The starting design is a 93-residue helical minibinder aimed at a ubiquitin-like domain-containing protein from Hemiptera.

Target sequence: MMKITVKVFQGQETTFEVNDRTSVKELKQHVSQALKVPVNQQKLLLTGKPLSDEKCLVDYPLIKDGTKINLVVKKAEEECVLRLAVINYLKNRFSEAETGRIADEFMKEFNRSMSTLNLEDIERIATTYYTDD

Starting binder: GAEGIEGLFNALERLSDRRDRGGAGQDLLYAFARQTLLPMLDYFAQNPSPRARRVLRRYFRTQRRFARRLDRRNRERLEADLAEAARVVDRAQ

Computed backbone of the complex, before any changes:
Amino acid sequence: MMKITVKVFQGQETTFEVNDRTSVKELKQHVSQALKVPVNQQKLLLTGKPLSDEKCLVDYPLIKDGTKINLVVKKAEEECVLRLAVINYLKNRFSEAETGRIADEFMKEFNRSMSTLNLEDIERIATTYYTDD
Amino acid sequence: GAEGIEGLFNALERLSDRRDRGGAGQDLLYAFARQTLLPMLDYFAQNPSPRARRVLRRYFRTQRRFARRLDRRNRERLEADLAEAARVVDRAQ
């Protein structure tokens, strides 16, 4: 048996008792019960790298008694800000179904564009975006 | 690619120039600008260099100019977010 601490990004820490045969998905279920975060919204990170649901804790050599794992709540952060703003902008112009589809496509393109940025892209955006009248 | 990113920014900049848009348009412009900050900081954390710091400082400065085109509430929110982002970049030195 070992104690693993889960630290919510910009939030609280909670400790769980587990063993090395515990799967990552089982750990997420414990987190869900304790913190009321659905499993499908949880991203568990060890040293910045995501843990895979189908693996066990023993598959991660850095996980031992007292290890801290970070939790990022995907849906609450990403969807509460930009996606909700897109929906709110469109809701009086499109049906609910159309608004959802447009918001999903917008977020897909946004996330794809941001995940592929390099330094030259960032410099170009900073120059072009704010000088294009 | 870069053209996809520019397309999204261009569409949102057109929104920023419309006087007839409601608060929802202003909220969307803020949300878009805000949402770019964490990926930019993540890029810098993984690729630190004096050049990367200069480019990100330029990005934040340009975003502050954009913020001045927003309504008061959203301008203040974005300026606060940008100040925090700038502190993160400066501390990484």

All structures and outcomes here are computed, and none has been checked by measurement.

The binder's first three helices lie against the target's helical region. In helix 1, Leu8 and Leu12 meet target Phe106, and Glu6 forms a salt bridge with target Arg124. Helix 2 runs from target Tyr89 past Phe110 to Ile122, while helix 3 covers target Leu119, Ile122 and Ala126.

## Round 1: A52N

The A52N variant's predicted binding parallels that of the starting design. In helix 3, asparagine rests against target Leu119 just as alanine does, so a small polar side chain seems to fit here. Ala52 stays.

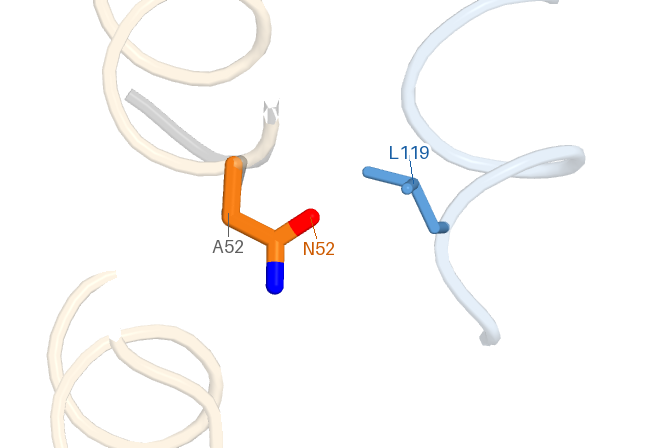
A52N beside target Leu119, with the old binder overlaid on the new pose, the old side chain gray, the new one orange and target residues blue. These views use one predicted model apiece and draw its polar contacts as dashes; a bond that most other predictions lack is treated as absent in the text.

## Round 2: A31L

With A31L in the binder, predicted affinity holds. Ala31 in helix 2 touches target Val81 and Leu82, whereas leucine keeps only Val81, and binder Phe32 also loses Leu82. The extra bulk apparently buys no extra packing, and the change is dropped.

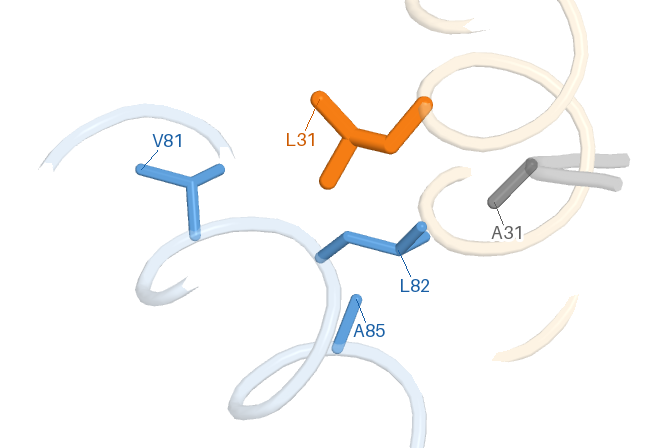
A31L with target Val81, Leu82 and Ala85.

## Round 3: L8E

We evaluate L8E, and this binder is predicted to bind about as strongly as the working design. Glutamate keeps this helix 1 position against target Phe106 and Glu109, but gives up Phe110 and brings like charges together at Glu109. The contacts do not explain why this costs so little. Leu8 stays.

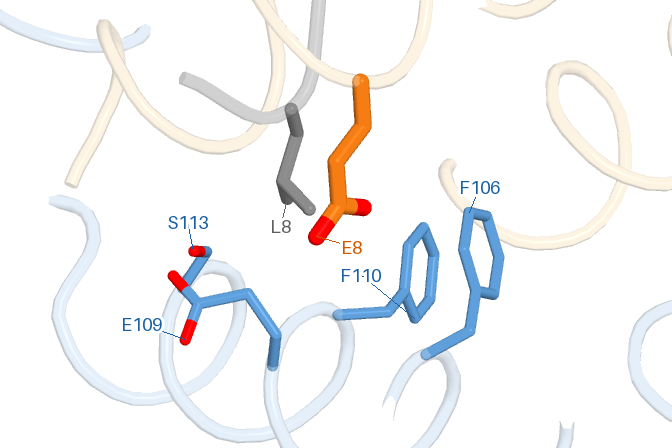
L8E with target Phe106, Glu109, Phe110 and Ser113.

## Round 4: L28W

If L28W is made, the binder is expected to bind worse. Leu28 in helix 2 nestles against target Ala85, Val86 and Tyr89. Tryptophan loses Val86, and binder Ala24 and Phe32 come away from target Tyr89 and Leu82. The large ring probably props the helices apart, so leucine is retained.

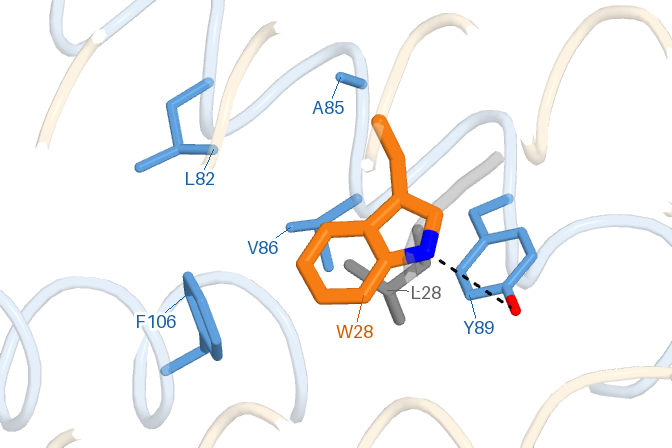
L28W with target Ala85, Val86 and Tyr89.

## Round 5: L12F

L12F modifies helix 1, and predicted affinity rises. Both side chains lie against target Phe106, but phenylalanine may offer a better ring-to-ring fit. Nearby, binder Glu6 and Glu13 gain backbone hydrogen bonds to target Tyr129 and Tyr130, though binder Phe32 loses Leu82 and Phe106. A reseated helix may be part of the benefit. L12F enters the working design.

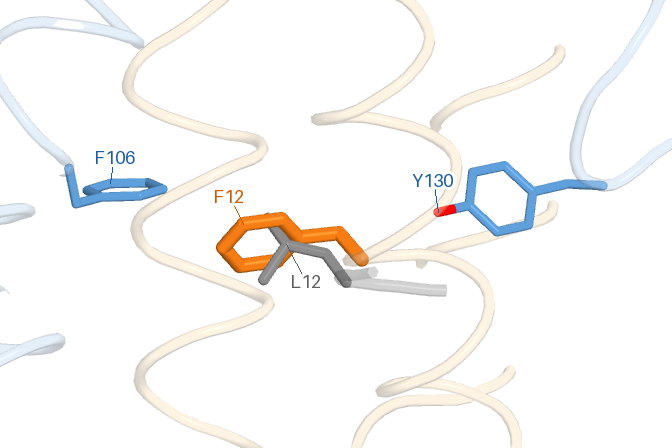
L12F with target Phe106 and Tyr130, the old binder overlaid on the new pose.

## Round 6: L56E

For the L56E variant, predicted affinity falls relative to the working design. Leu56 in helix 3 sits against target Ile122, while glutamate finds no lasting partner, and the new helix 1 hydrogen bonds disappear. A carboxylate likely suits this hydrophobic patch poorly. Leu56 stays.

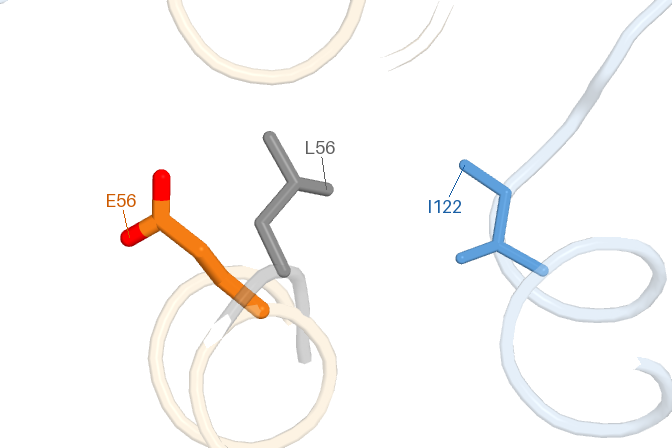
L56E with target Ile122.

## Round 7: D27K

The D27K variant's predicted binding falls far short of the working design's. Either side chain at this helix 2 position only grazes target Ala85. Distant contacts with target Gly48, Lys49 and Tyr130 are lost, but the local contacts cannot account for so large a drop. Asp27 is retained.

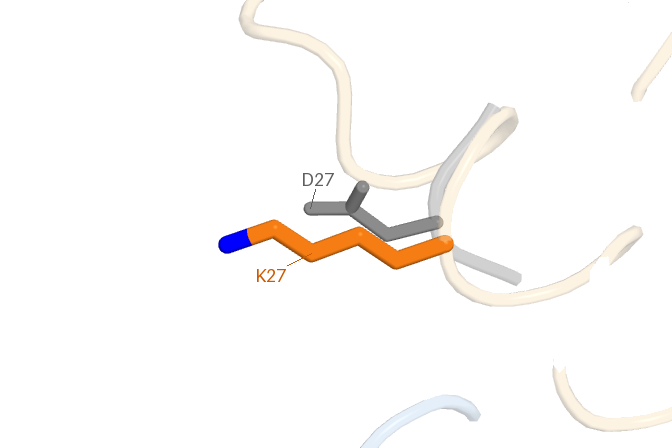
D27K, with no target residue near enough to be drawn.

## Round 8: Y59W

Putting Y59W into the binder leaves predicted affinity about the same. In helix 3, tryptophan keeps tyrosine's packing against target Ile122 and Ile125 and adds Ala126, while contacts elsewhere come and go. The site seems to accept either aromatic ring, and Tyr59 stays.

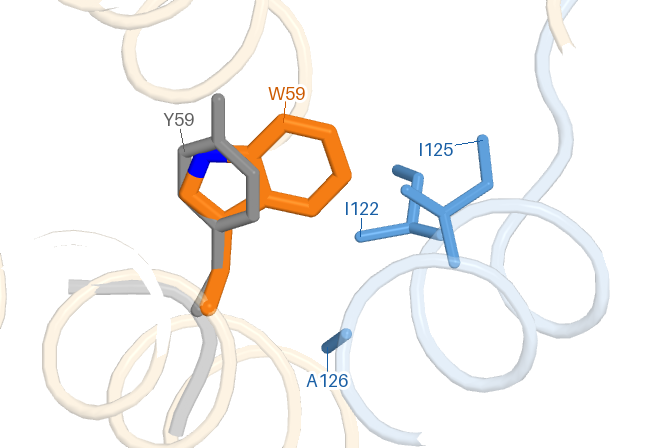
Y59W with target Ile122, Ile125 and Ala126.

## Round 9: T62S

Next we evaluate T62S, which is predicted to bind as strongly as the working design. Thr62 in helix 3 hydrogen-bonds to the backbone of target Ala126 and touches Tyr130, whereas serine simply rests on Ala126. A new hydrogen bond from binder Arg65 to the target Tyr130 backbone may compensate. The change is set aside.

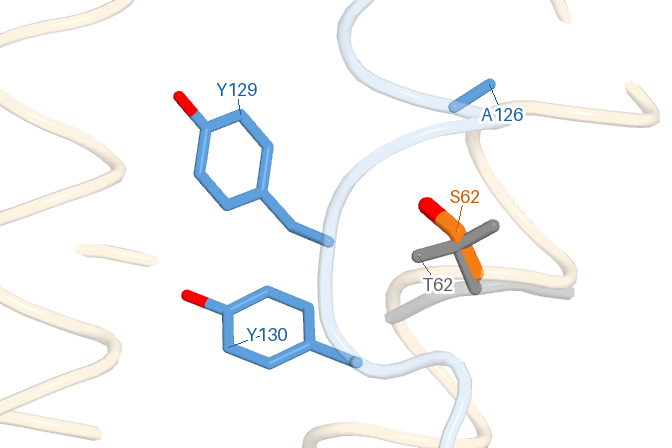
T62S with target Ala126, Tyr129 and Tyr130.

## Round 10: M40N

If M40N is made, the model has the binder binding worse. Met40 in helix 2 spans target Leu117 and Ile122, but the shorter, polar asparagine reaches only Ile122. Binder Ile5 also loses target Leu117, suggesting that methionine holds a hydrophobic cluster together. Met40 stays.

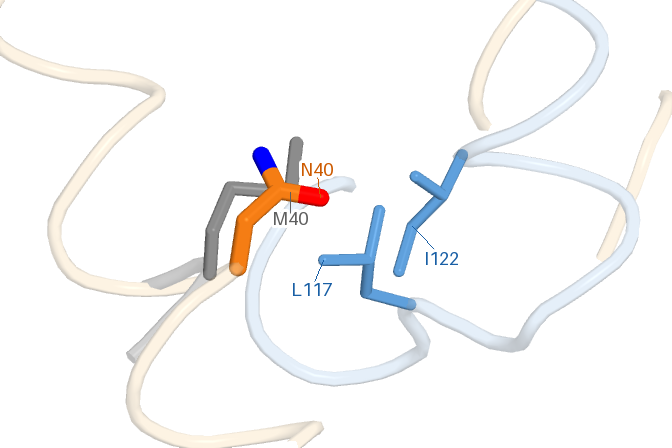
M40N with target Leu117 and Ile122.

## Round 11: A2F

A2F alters the N-terminal loop, and predicted affinity rises. Ala2 only brushes target Asp121 and Arg124, whereas phenylalanine settles on a different patch made of target Ile102, Phe106 and Glu109. The backbone of binder Gly4 also gains a hydrogen bond to Glu109. The ring probably anchors a loose end on hydrophobic surface. A2F joins L12F in the working design.

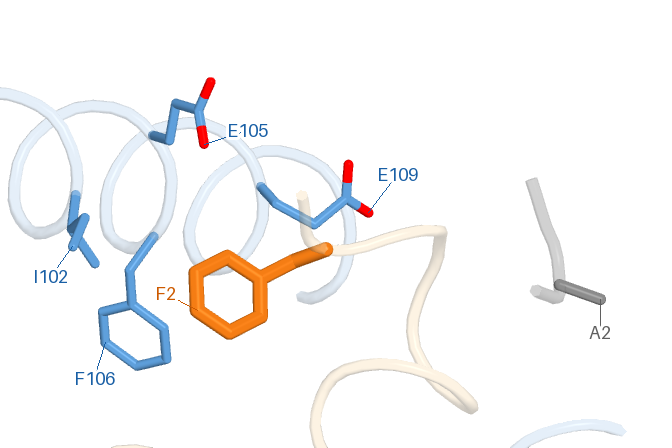
A2F with target Ile102, Glu105, Phe106 and Glu109, the old binder overlaid on the new pose.

## Round 12: Q93L

For the Q93L variant, predicted affinity stays level. The C-terminal glutamine skims target Thr47, Lys49 and Leu62, and leucine skims only Thr47. This position seems too loosely engaged for a hydrophobic side chain to help, so Gln93 stays.

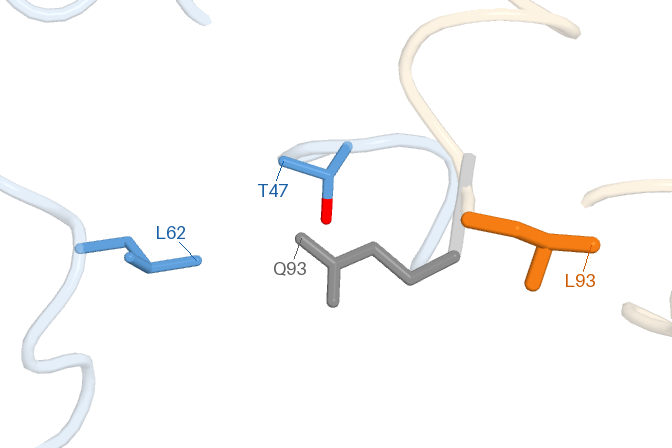
Q93L with target Thr47 and Leu62.

## Round 13: A45V

The A45V variant's predicted binding matches the working design's. Late in helix 2, alanine meets Leu45 on a target strand, and valine extends the contact to target Pro50. There appears to be room for the branch but little reward, and the change is not kept.

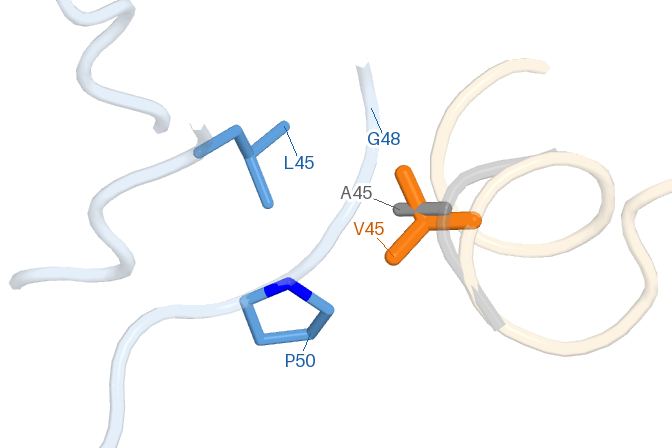
A45V with target Leu45, Gly48 and Pro50.

## Round 14: D20E

With D20E in the binder, predicted affinity holds. The backbone of Asp20, in the loop after helix 1, hydrogen-bonds to target Arg93, while the longer glutamate forms a salt bridge instead. Binder Ala24 also loses target Tyr89. This looks like an even trade, and Asp20 stays.

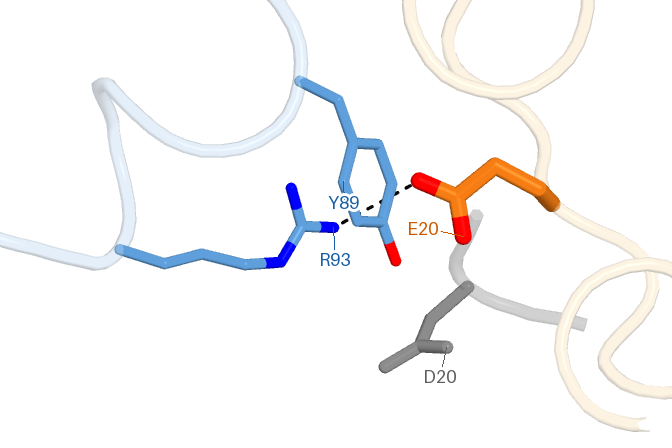
D20E with target Tyr89 and Arg93, the old binder overlaid on the new pose.

## Round 15: G1R

We evaluate G1R, and this binder is predicted to bind more weakly than the working design. At the N-terminus, arginine has the same glancing contact with target Glu105 as glycine and forms no salt bridge. The contacts leave the decline unexplained. Gly1 is retained.

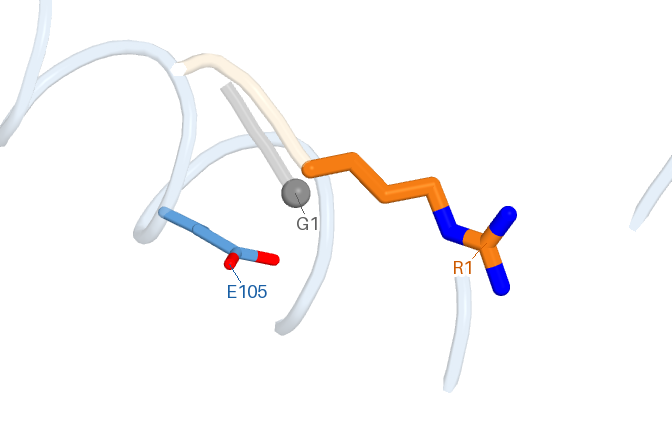
G1R with target Glu105.

## Round 16: E84Q

If E84Q is made, the binder is expected to bind about equally well. Glu84 in helix 4 forms a salt bridge with target Lys7, lies against Phe9 and hydrogen-bonds to the Gln10 backbone. Glutamine keeps none of these, and helix 2 loses contacts with the same domain. These interactions may therefore contribute little. Glu84 stays.

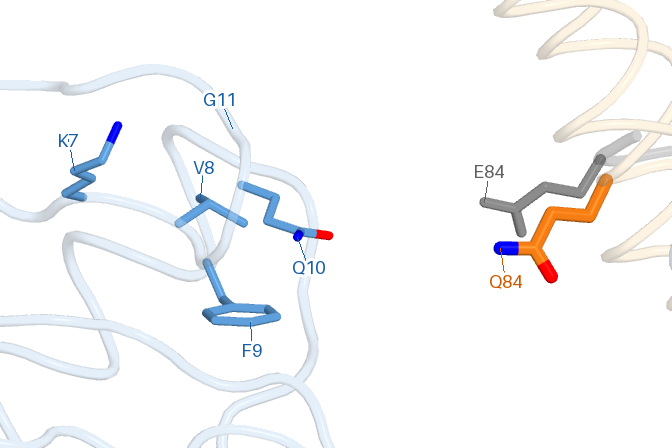
E84Q with target Lys7, Phe9 and Gln10.

## Round 17: R91E

R91E reverses a charge in the C-terminal loop, and predicted affinity rises. Arg91 sits near the positive target Lys68, while glutamate just brushes target Thr47. Binder Leu41 and Phe44 gain packing against target Val72 and Leu45, although some contacts in the helical region are lost. With no new salt bridge from Glu91, relief of repulsion is the likely cause. R91E is carried forward.

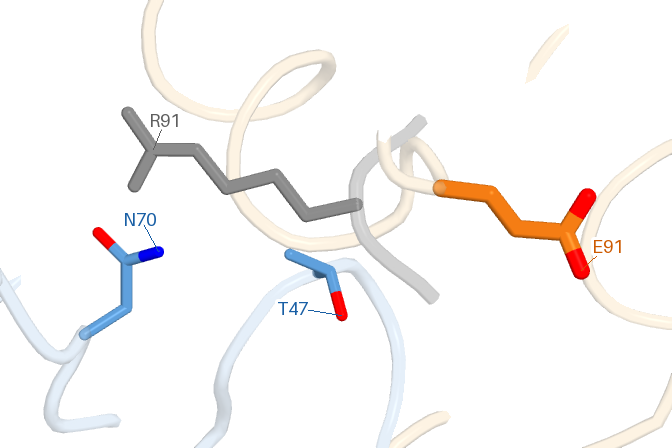
R91E with target Thr47 and Asn70.

## Round 18: E6D

For the E6D variant, predicted affinity falls. In helix 1, aspartate keeps the salt bridge to target Arg124 and the backbone hydrogen bond to Tyr129, but no longer packs against Arg124. Helix 2 also loses contacts with target Val73 and Glu78. Glutamate's extra methylene seems to matter beyond its charge, so Glu6 stays.

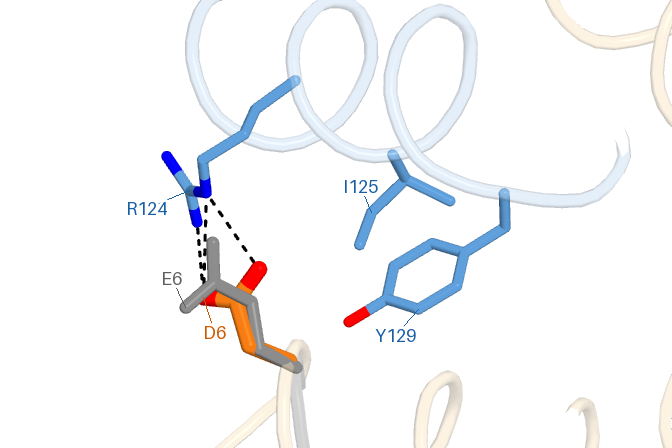
E6D with target Arg124, Ile125 and Tyr129.

## The final design

The best design combines A2F, L12F and R91E. It is predicted to bind far better than the starting design, with a confidently modelled interface.

Final binder: GFEGIEGLFNAFERLSDRRDRGGAGQDLLYAFARQTLLPMLDYFAQNPSPRARRVLRRYFRTQRRFARRLDRRNRERLEADLAEAARVVDEAQ

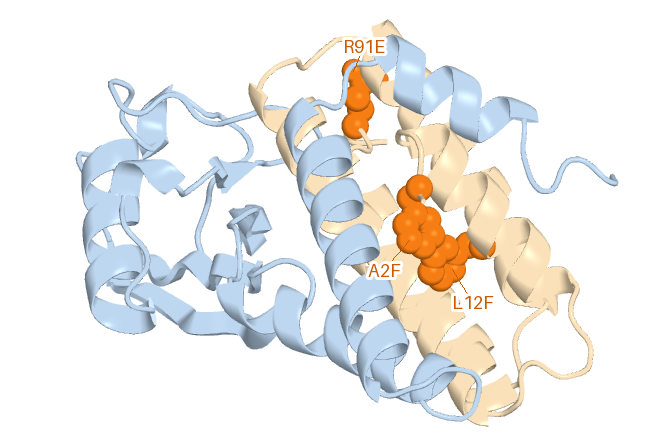
The final complex, with the target pale blue, the binder pale orange and the side chains that differ from the start as orange spheres.

## What this target wants

The predictions favor hydrophobic coverage of the target's helices. Phenylalanines at binder positions 2 and 12 suit the patch around target Phe106. Leu28 fits against target Ala85, Val86 and Tyr89, while Met40, Leu56 and an aromatic ring at position 59 cover target Ile122 and its neighbors.

Among charged positions, they favor glutamate at binder position 6, long enough to both pair with and lie against target Arg124, and glutamate over arginine at 91, near target Lys68. Added bulk at binder positions 31, 45 and 93 brings no predicted gain, and the polar contacts of Thr62 and Glu84 each appear dispensable.

The predictions argue against tryptophan at binder position 28, asparagine at 40, glutamate at 56 and aspartate at 6. They also disfavor arginine at 1 and, most strongly, lysine at 27, although the contacts explain neither.